# Mutating a minibinder against an SRPBCC domain protein

The target was an SRPBCC domain-containing protein from Ignavibacteriota, and the starting design was a 66-residue minibinder. All structures and outcomes here were computed, not measured, with changes in binding inferred from how a structure prediction model rated each variant's interface.

Target sequence: MQTVHVQKVIDVPVEQGFAAWTEAEHLSHWFTEQTEVEARIGGTYRNSDGDRGEFLVVRPNAHLRFTWENPTHSPGTIVDIEFRKVNDMQHIVHLAHSQLRSEADADGMETGWRWALTSLQSYLETGKAITYEEWEREATNRRISA

Starting design: SLPILPPETEAHHQALLRRLDEYFRRHRVAFALRFRILLYAREFVARHPPRSVDADADAVLAYFLG

The binder met the target with two helices and the loops leading into them. Its opening loop lay against the target's Arg143, while its first helix ran along the target's Tyr132, Glu133, Glu136 and Thr140. The second loop reached the target's Ser48, Asn70 and His73. From the second helix, Phe31 and Phe35 sat among largely nonpolar target residues, and Arg34 and Arg36 formed salt bridges with the target's Asp49 and Asp105.

Each mutant was made from, and compared with, the best design so far, called the template. Mutations always refer to the binder.

Mutant 1. I4F/L38A/R42I changed Ile4, which rested on the target's Arg143, Leu38, which lay against its Tyr132, and Arg42, which grazed its Glu136 and Thr140. The mutant ranked far worse, and the model could not place it with confidence. Lost packing at position 38 or lost charge at 42 may have contributed, but the effects could not be separated.

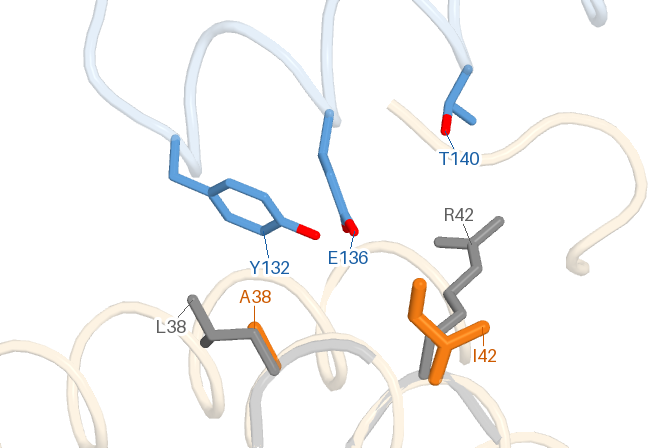
R42I and L38A laid onto the template's pose near the target's Tyr132, Glu136 and Thr140, with old side chains gray, new ones orange and target residues blue. Here and below, any dashes link polar atoms that lie close in one sampled model; the text follows the consensus of the predictions, so the two can differ.

Mutant 2. H13S/R28F/L33R replaced a histidine skimming the target's Glu136, an arginine hydrogen-bonded to the backbone of its Ser48, and a leucine leaning on its His73. Predicted affinity fell. Phe28 only brushed the target's Ser48 and Asp49, and Arg33 left His73 for a faint contact with Thr72. Those losses probably outweighed gains elsewhere, including a salt bridge from the binder's Arg42 to the target's Glu136.

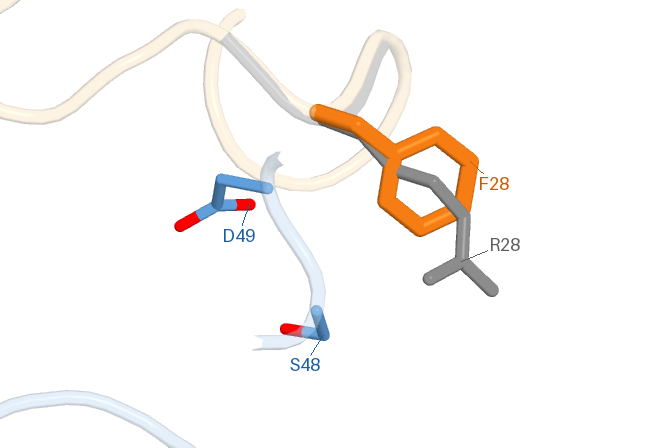
R28F beside the target's Ser48 and Asp49.

Mutant 3. In L2R/H13T/A32E, the outgoing Leu2 had a backbone hydrogen bond to the target's Arg143, while His13 just reached the target's Glu136 and Ala32 its Ser74 and Met109. This combination scored far below the template, with no reliable binding mode. A glutamate crowded against the target's Met109 was one possible cause, though it was never tested alone.

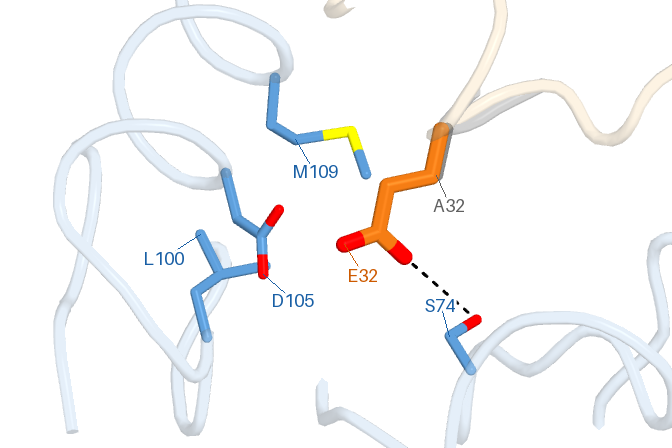
A32E with the target's Ser74, Leu100, Asp105 and Met109.

Mutant 4. H13Y put a larger ring in place of the first-helix histidine, which had only slight contact with the target's Glu136. It ranked worse. The tyrosine touched the same glutamate just as lightly, so the contacts did not explain the drop.

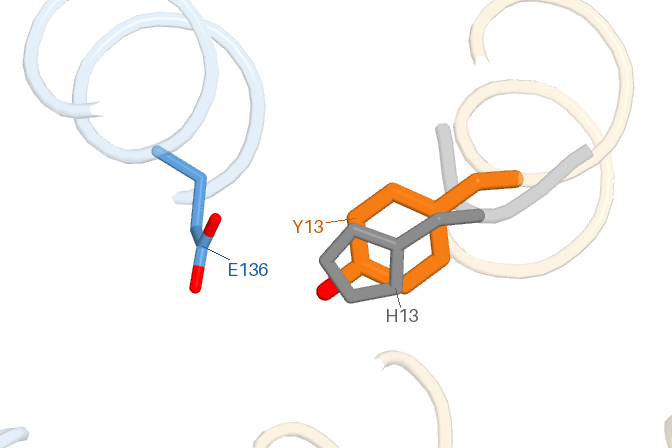
H13Y next to the target's Glu136.

Mutant 5. F35W enlarged the second-helix ring that nestled against the target's Gly108, Gly112, Trp115 and Tyr132. The mutation was predicted to impair binding severely, and the pose became uncertain. Glycines leave a shallow hollow on a helix face, and this one may have been too small for tryptophan's double ring.

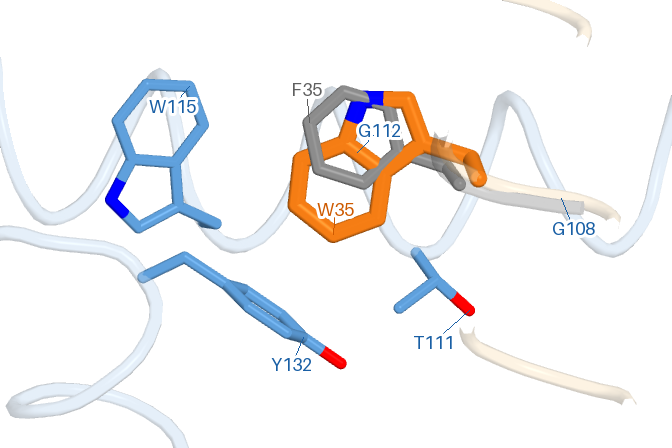
F35W among the target's Gly108, Thr111, Gly112, Trp115 and Tyr132.

Mutant 6. R34Y exchanged the second-helix arginine that paired with the target's Asp49 for a neutral aromatic. Predicted affinity dropped sharply, and no dependable complex emerged. Tyrosine cannot form a salt bridge, which suggested that the charge pair helped hold this helix in place.

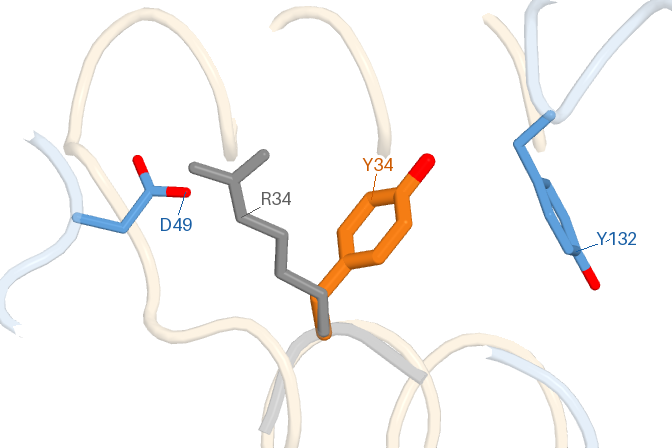
R34Y with the target's Asp49 and Tyr132.

Mutant 7. Q14D/F31M/F35M altered Gln14, at the fringe of the target's Glu133, Glu136 and Arg137, along with both interface phenylalanines. The binder's Phe31 had been surrounded by the target's Phe31, Thr32, Trp68, Met109 and Trp113, and Phe35 had covered the glycine hollow. The result ranked far worse and lacked a trustworthy pose. Trading both rigid rings for flexible chains could have been responsible, as could adding an acid near the target's glutamates.

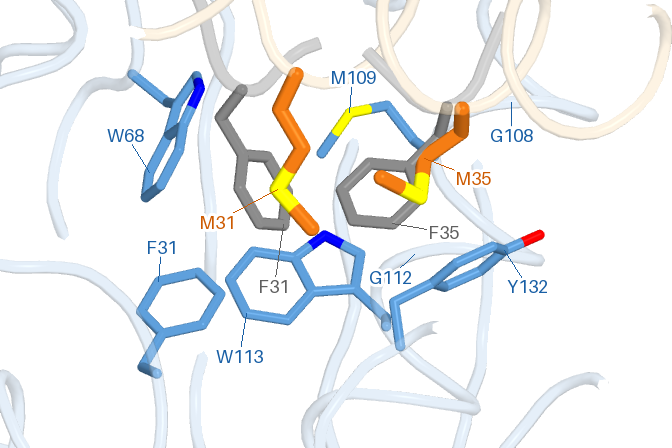
F31M and F35M with the target's Phe31, Trp68, Gly108, Met109, Gly112, Trp113 and Tyr132.

Mutant 8. R42V shortened a second-helix arginine that made only glancing contact with the target's Glu136 and Thr140. It scored far below the template and could not be docked confidently. So light a contact hardly accounted for this. Valine, like the isoleucine in mutant 1, removes a positive charge near the target's glutamate and branches close to the backbone, which can be awkward in a helix. Either might have mattered.

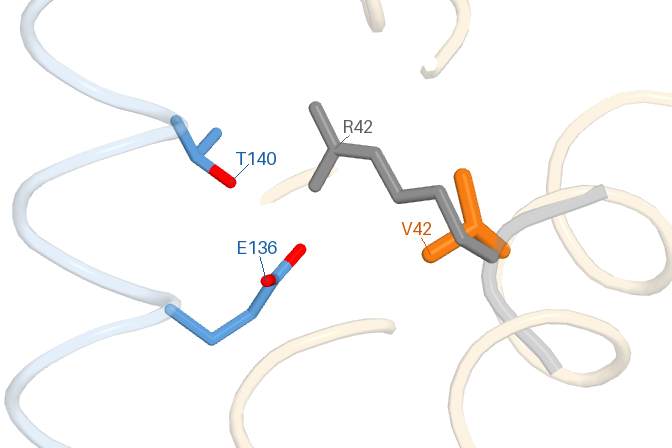
R42V near the target's Glu136 and Thr140.

Mutant 9. L17P/L33I/L38Y substituted three leucines: Leu17 against the target's Tyr132 and Glu136, Leu33 against its His73, and Leu38 against its Tyr132. Predicted binding was much weaker, with the binder's position unresolved. Proline disrupts a helix's backbone hydrogen bonding, making L17P a natural suspect, although the other mutations could have shared the blame.

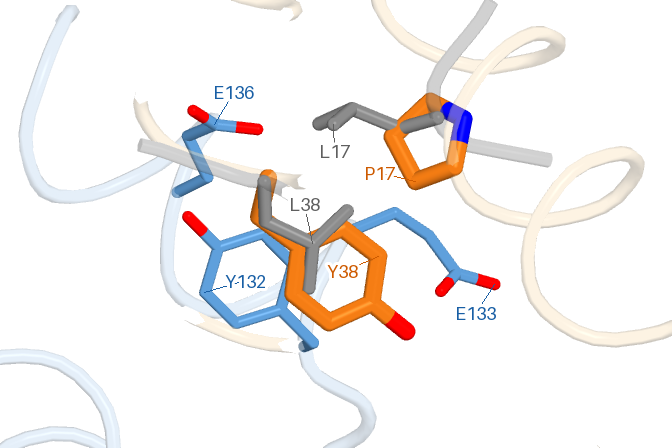
L17P and L38Y facing the target's Tyr132, Glu133 and Glu136.

Mutant 10. F31D put a carboxylate where the binder's ring had sat in the pocket lined by the target's Phe31, Trp68 and Met109, and where its backbone bonded to the target's Asp51. The mutant ranked far worse, and the model found no convincing placement. Aspartate probably left the pocket underfilled while burying a charge near the target's Asp49 and Asp51.

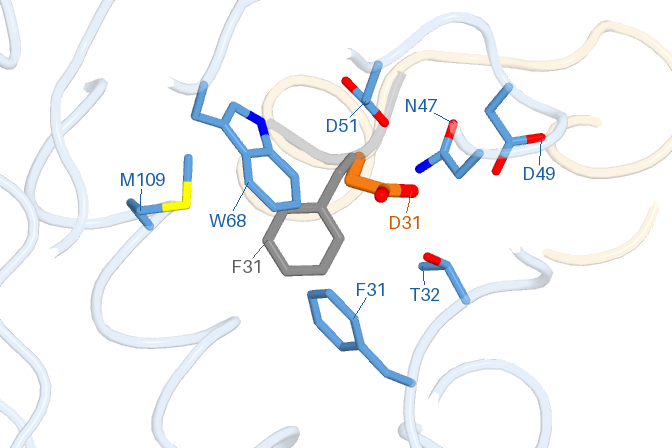
F31D laid onto the template's pose, with the target's Phe31, Thr32, Asn47, Asp49, Asp51, Trp68 and Met109.

Mutant 11. L2E/F31Y/F35M changed the leucine beside the target's Arg143 and the phenylalanines in the pocket and the hollow. It scored about level with the template, which stayed in place. Glu2 formed a salt bridge with the target's Arg143 but came close to the like-charged Glu136. Tyr31 kept most of the pocket contacts and added a hydrogen bond to the backbone of the target's Gly112, while Met35 touched the same residues as Phe35 had. Gains and losses may have cancelled.

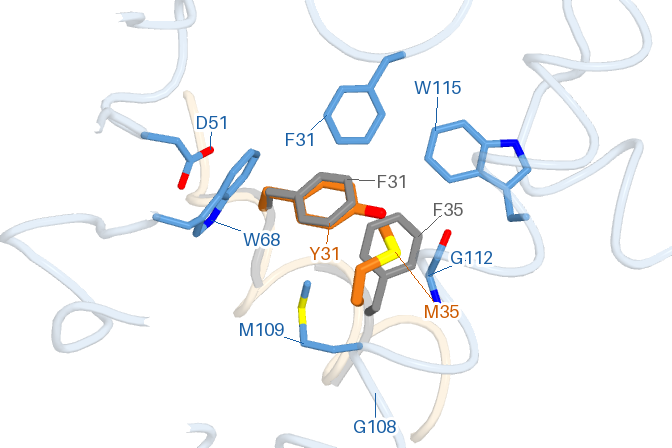
F31Y and F35M with the target's Phe31, Asp51, Trp68, Gly108, Met109, Gly112 and Trp115.

Mutant 12. F31Y alone added a hydroxyl to the ring seated against the target's Phe31 and Trp68. Predicted affinity fell steeply, and the pose was no longer reliable. Tyrosine had been tolerated in mutant 11, so its fit apparently depended on the accompanying mutations. Perhaps the flexible Met35 had made room for it, or Glu2 had compensated.

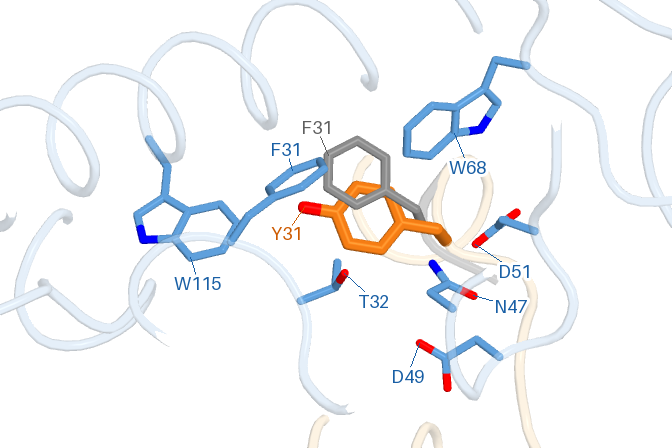
F31Y with the target's Phe31, Thr32, Asn47, Asp49, Asp51, Trp68 and Trp115.

Mutant 13. F35L swapped the ring lying over the target's Gly108 and Gly112 for a smaller, branched hydrophobe. This ranked far worse, without a well-defined binding mode. Since tryptophan had also fared badly and methionine had been tolerated in one combination, shape seemed to count for more than greasiness. A flat phenyl ring or a pliable chain may follow the hollow better than leucine can.

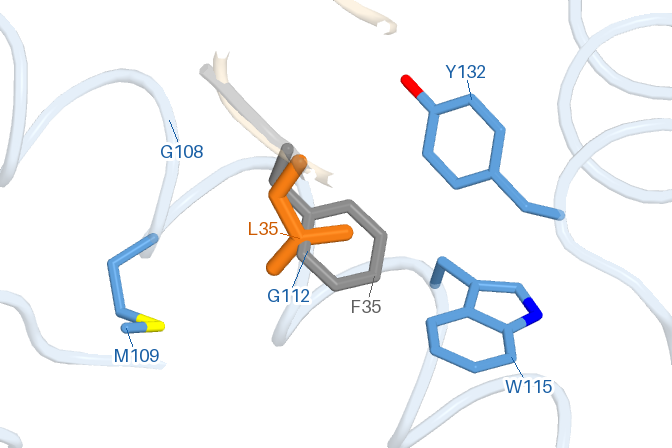
F35L with the target's Gly108, Met109, Gly112, Trp115 and Tyr132.

Mutant 14. V29L lengthened a second-loop residue that scarcely reached the target's Asp49. It was predicted to improve binding and became the new template. Leu29 itself made no closer contact, but the neighbouring Arg28 now settled against the target's Asp49. The benefit was probably indirect, through a small adjustment of the loop.

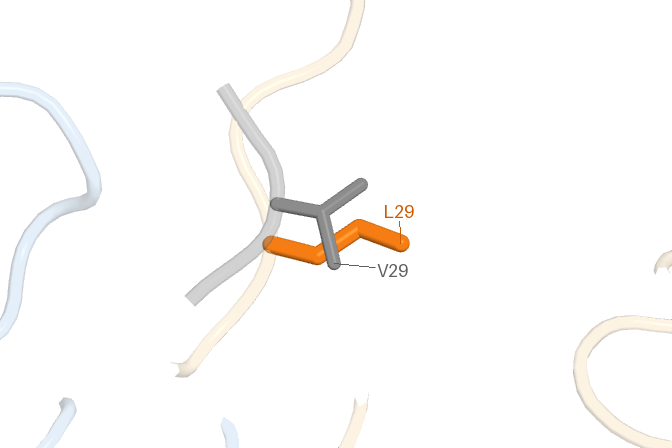
V29L, with no target residue close enough to be drawn.

Mutant 15. F31L shrank the pocket residue, which in the new template contacted the target's Phe31, Thr32, Trp68, Met109 and Gly112. The mutant scored below the template. Leu31 kept the backbone bond to the target's Asp51 and part of the packing, but lost Met109 and Gly112. The binder's Leu17 and Arg28 also lost contacts, although other residues gained some. Leucine seemed too small to span the pocket.

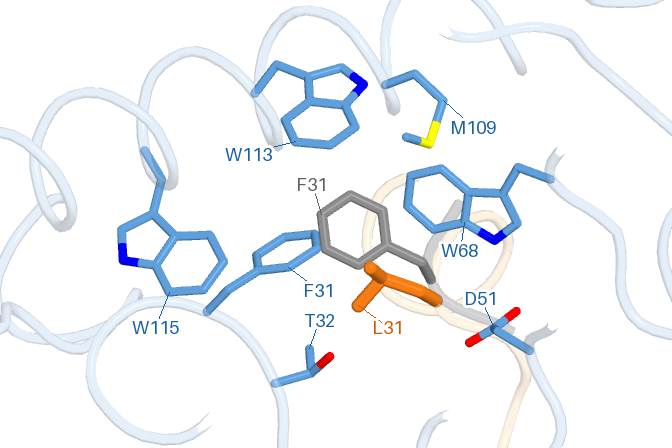
F31L among the target's Phe31, Thr32, Asp51, Trp68, Met109, Trp113 and Trp115.

Mutant 16. R28Y replaced the loop arginine resting on the target's Ser48 and Asp49. It ranked worse. Tyr28 lay on the same residues, and the binder even gained contacts with the target's Glu136, so the contacts offered no clear explanation. As with the phenylalanine in mutant 2, a stiff ring may have suited this polar edge less well than a flexible, polar chain.

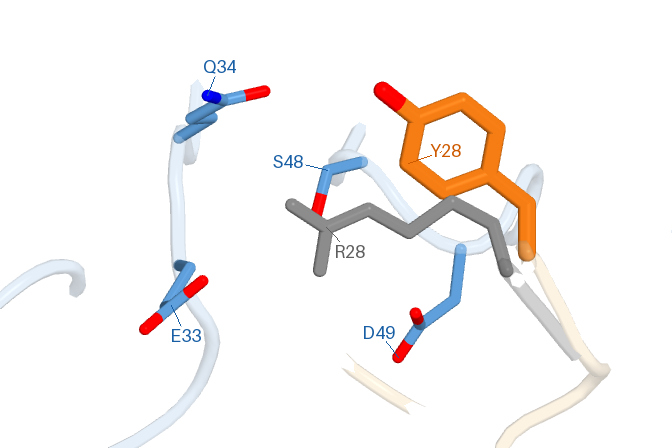
R28Y near the target's Glu33, Gln34, Ser48 and Asp49.

Mutant 17. R36Q neutralized a second-helix arginine that leaned on the target's Ala104 and formed a salt bridge with its Asp105. Predicted affinity rose, and the mutation joined V29L in the template. Gln36 stayed against Ala104 and hydrogen-bonded to Asp105, while the binder's Ala32 came to rest on the target's Met109. The shorter side chain may have let the helix sit closer without giving up its polar partner.

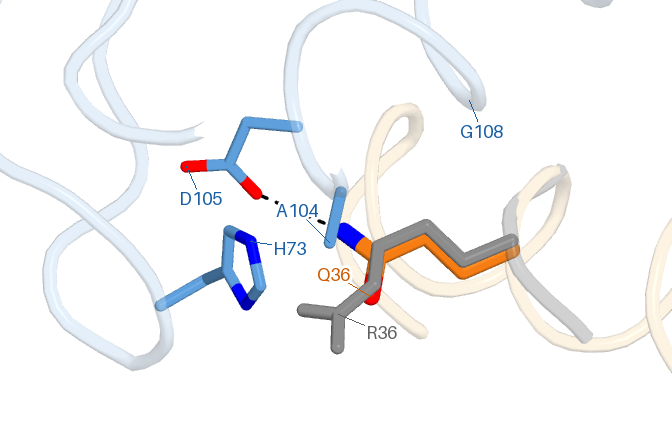
R36Q with the target's His73, Ala104, Asp105 and Gly108.

Mutant 18. L2R/R28Q/L39K changed Leu2, whose backbone bonded to the target's Arg143, Arg28, which lay on its Ser48 and Asp49, and Leu39, which pressed against its Asp107. The mutant scored above the template, and all three mutations were kept. Arg2 formed a salt bridge with the target's Glu136, hydrogen-bonded to that residue's backbone and to Thr140, and rested on Ala139, despite nearing the like-charged Arg143. Gln28 bonded to the backbone of the target's Ser48 and stayed against Asp49, whereas Lys39 made only faint contacts. Arg2's network was a plausible source of the gain, but no mutation was isolated, and L2R had also been part of the much poorer mutant 3.

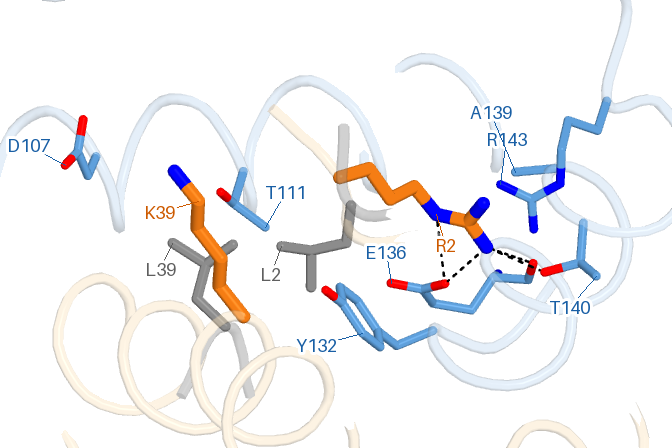
L2R and L39K with the target's Asp107, Thr111, Tyr132, Glu136, Ala139, Thr140 and Arg143.

The best design overall was mutant 18, carrying L2R/R28Q/V29L/R36Q/L39K. It ranked far better than the starting design, and its interface was predicted with confidence.

Final design: SRPILPPETEAHHQALLRRLDEYFRRHQLAFALRFQILKYAREFVARHPPRSVDADADAVLAYFLG

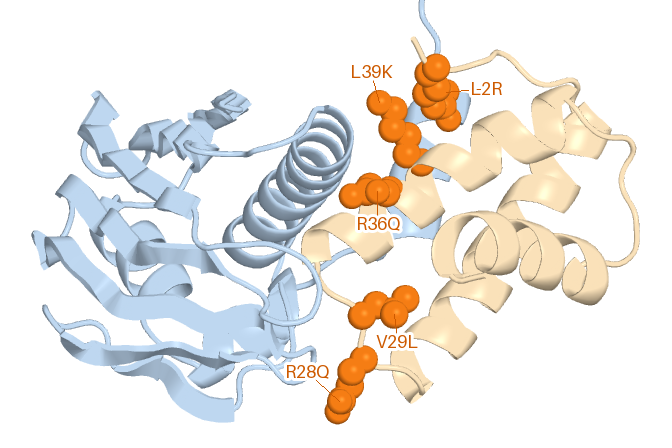
The final complex, with the target pale blue, the binder pale orange and the side chains that differ from the start as orange spheres.

The predictions favored an interface built around the binder's second helix. Phenylalanine at position 31 filled the pocket formed by the target's Phe31, Trp68 and Met109, phenylalanine at 35 fitted the hollow over its Gly108 and Gly112, and arginine at 34 paired with its Asp49. Arginine was also preferred at 42, where it ended up bridging to the target's Glu136. The binder's Leu17 and Leu38 remained on the target's Tyr132, though neither was tested alone.

Around that core, the predictions favored glutamine at 36 beside the target's Asp105, leucine at 29 in the loop, and keeping histidine at 13. Arginine at 2, glutamine at 28 and lysine at 39 were supported only as a group. They argued against a charge or a smaller side chain at 31, tryptophan or leucine at 35, tyrosine at 34, aromatics at 28 and short, branched hydrophobes at 42. Tyrosine at 31 and methionine at 35 were tolerated only together and alongside Glu2, so phenylalanine remained the safer predicted choice at both positions.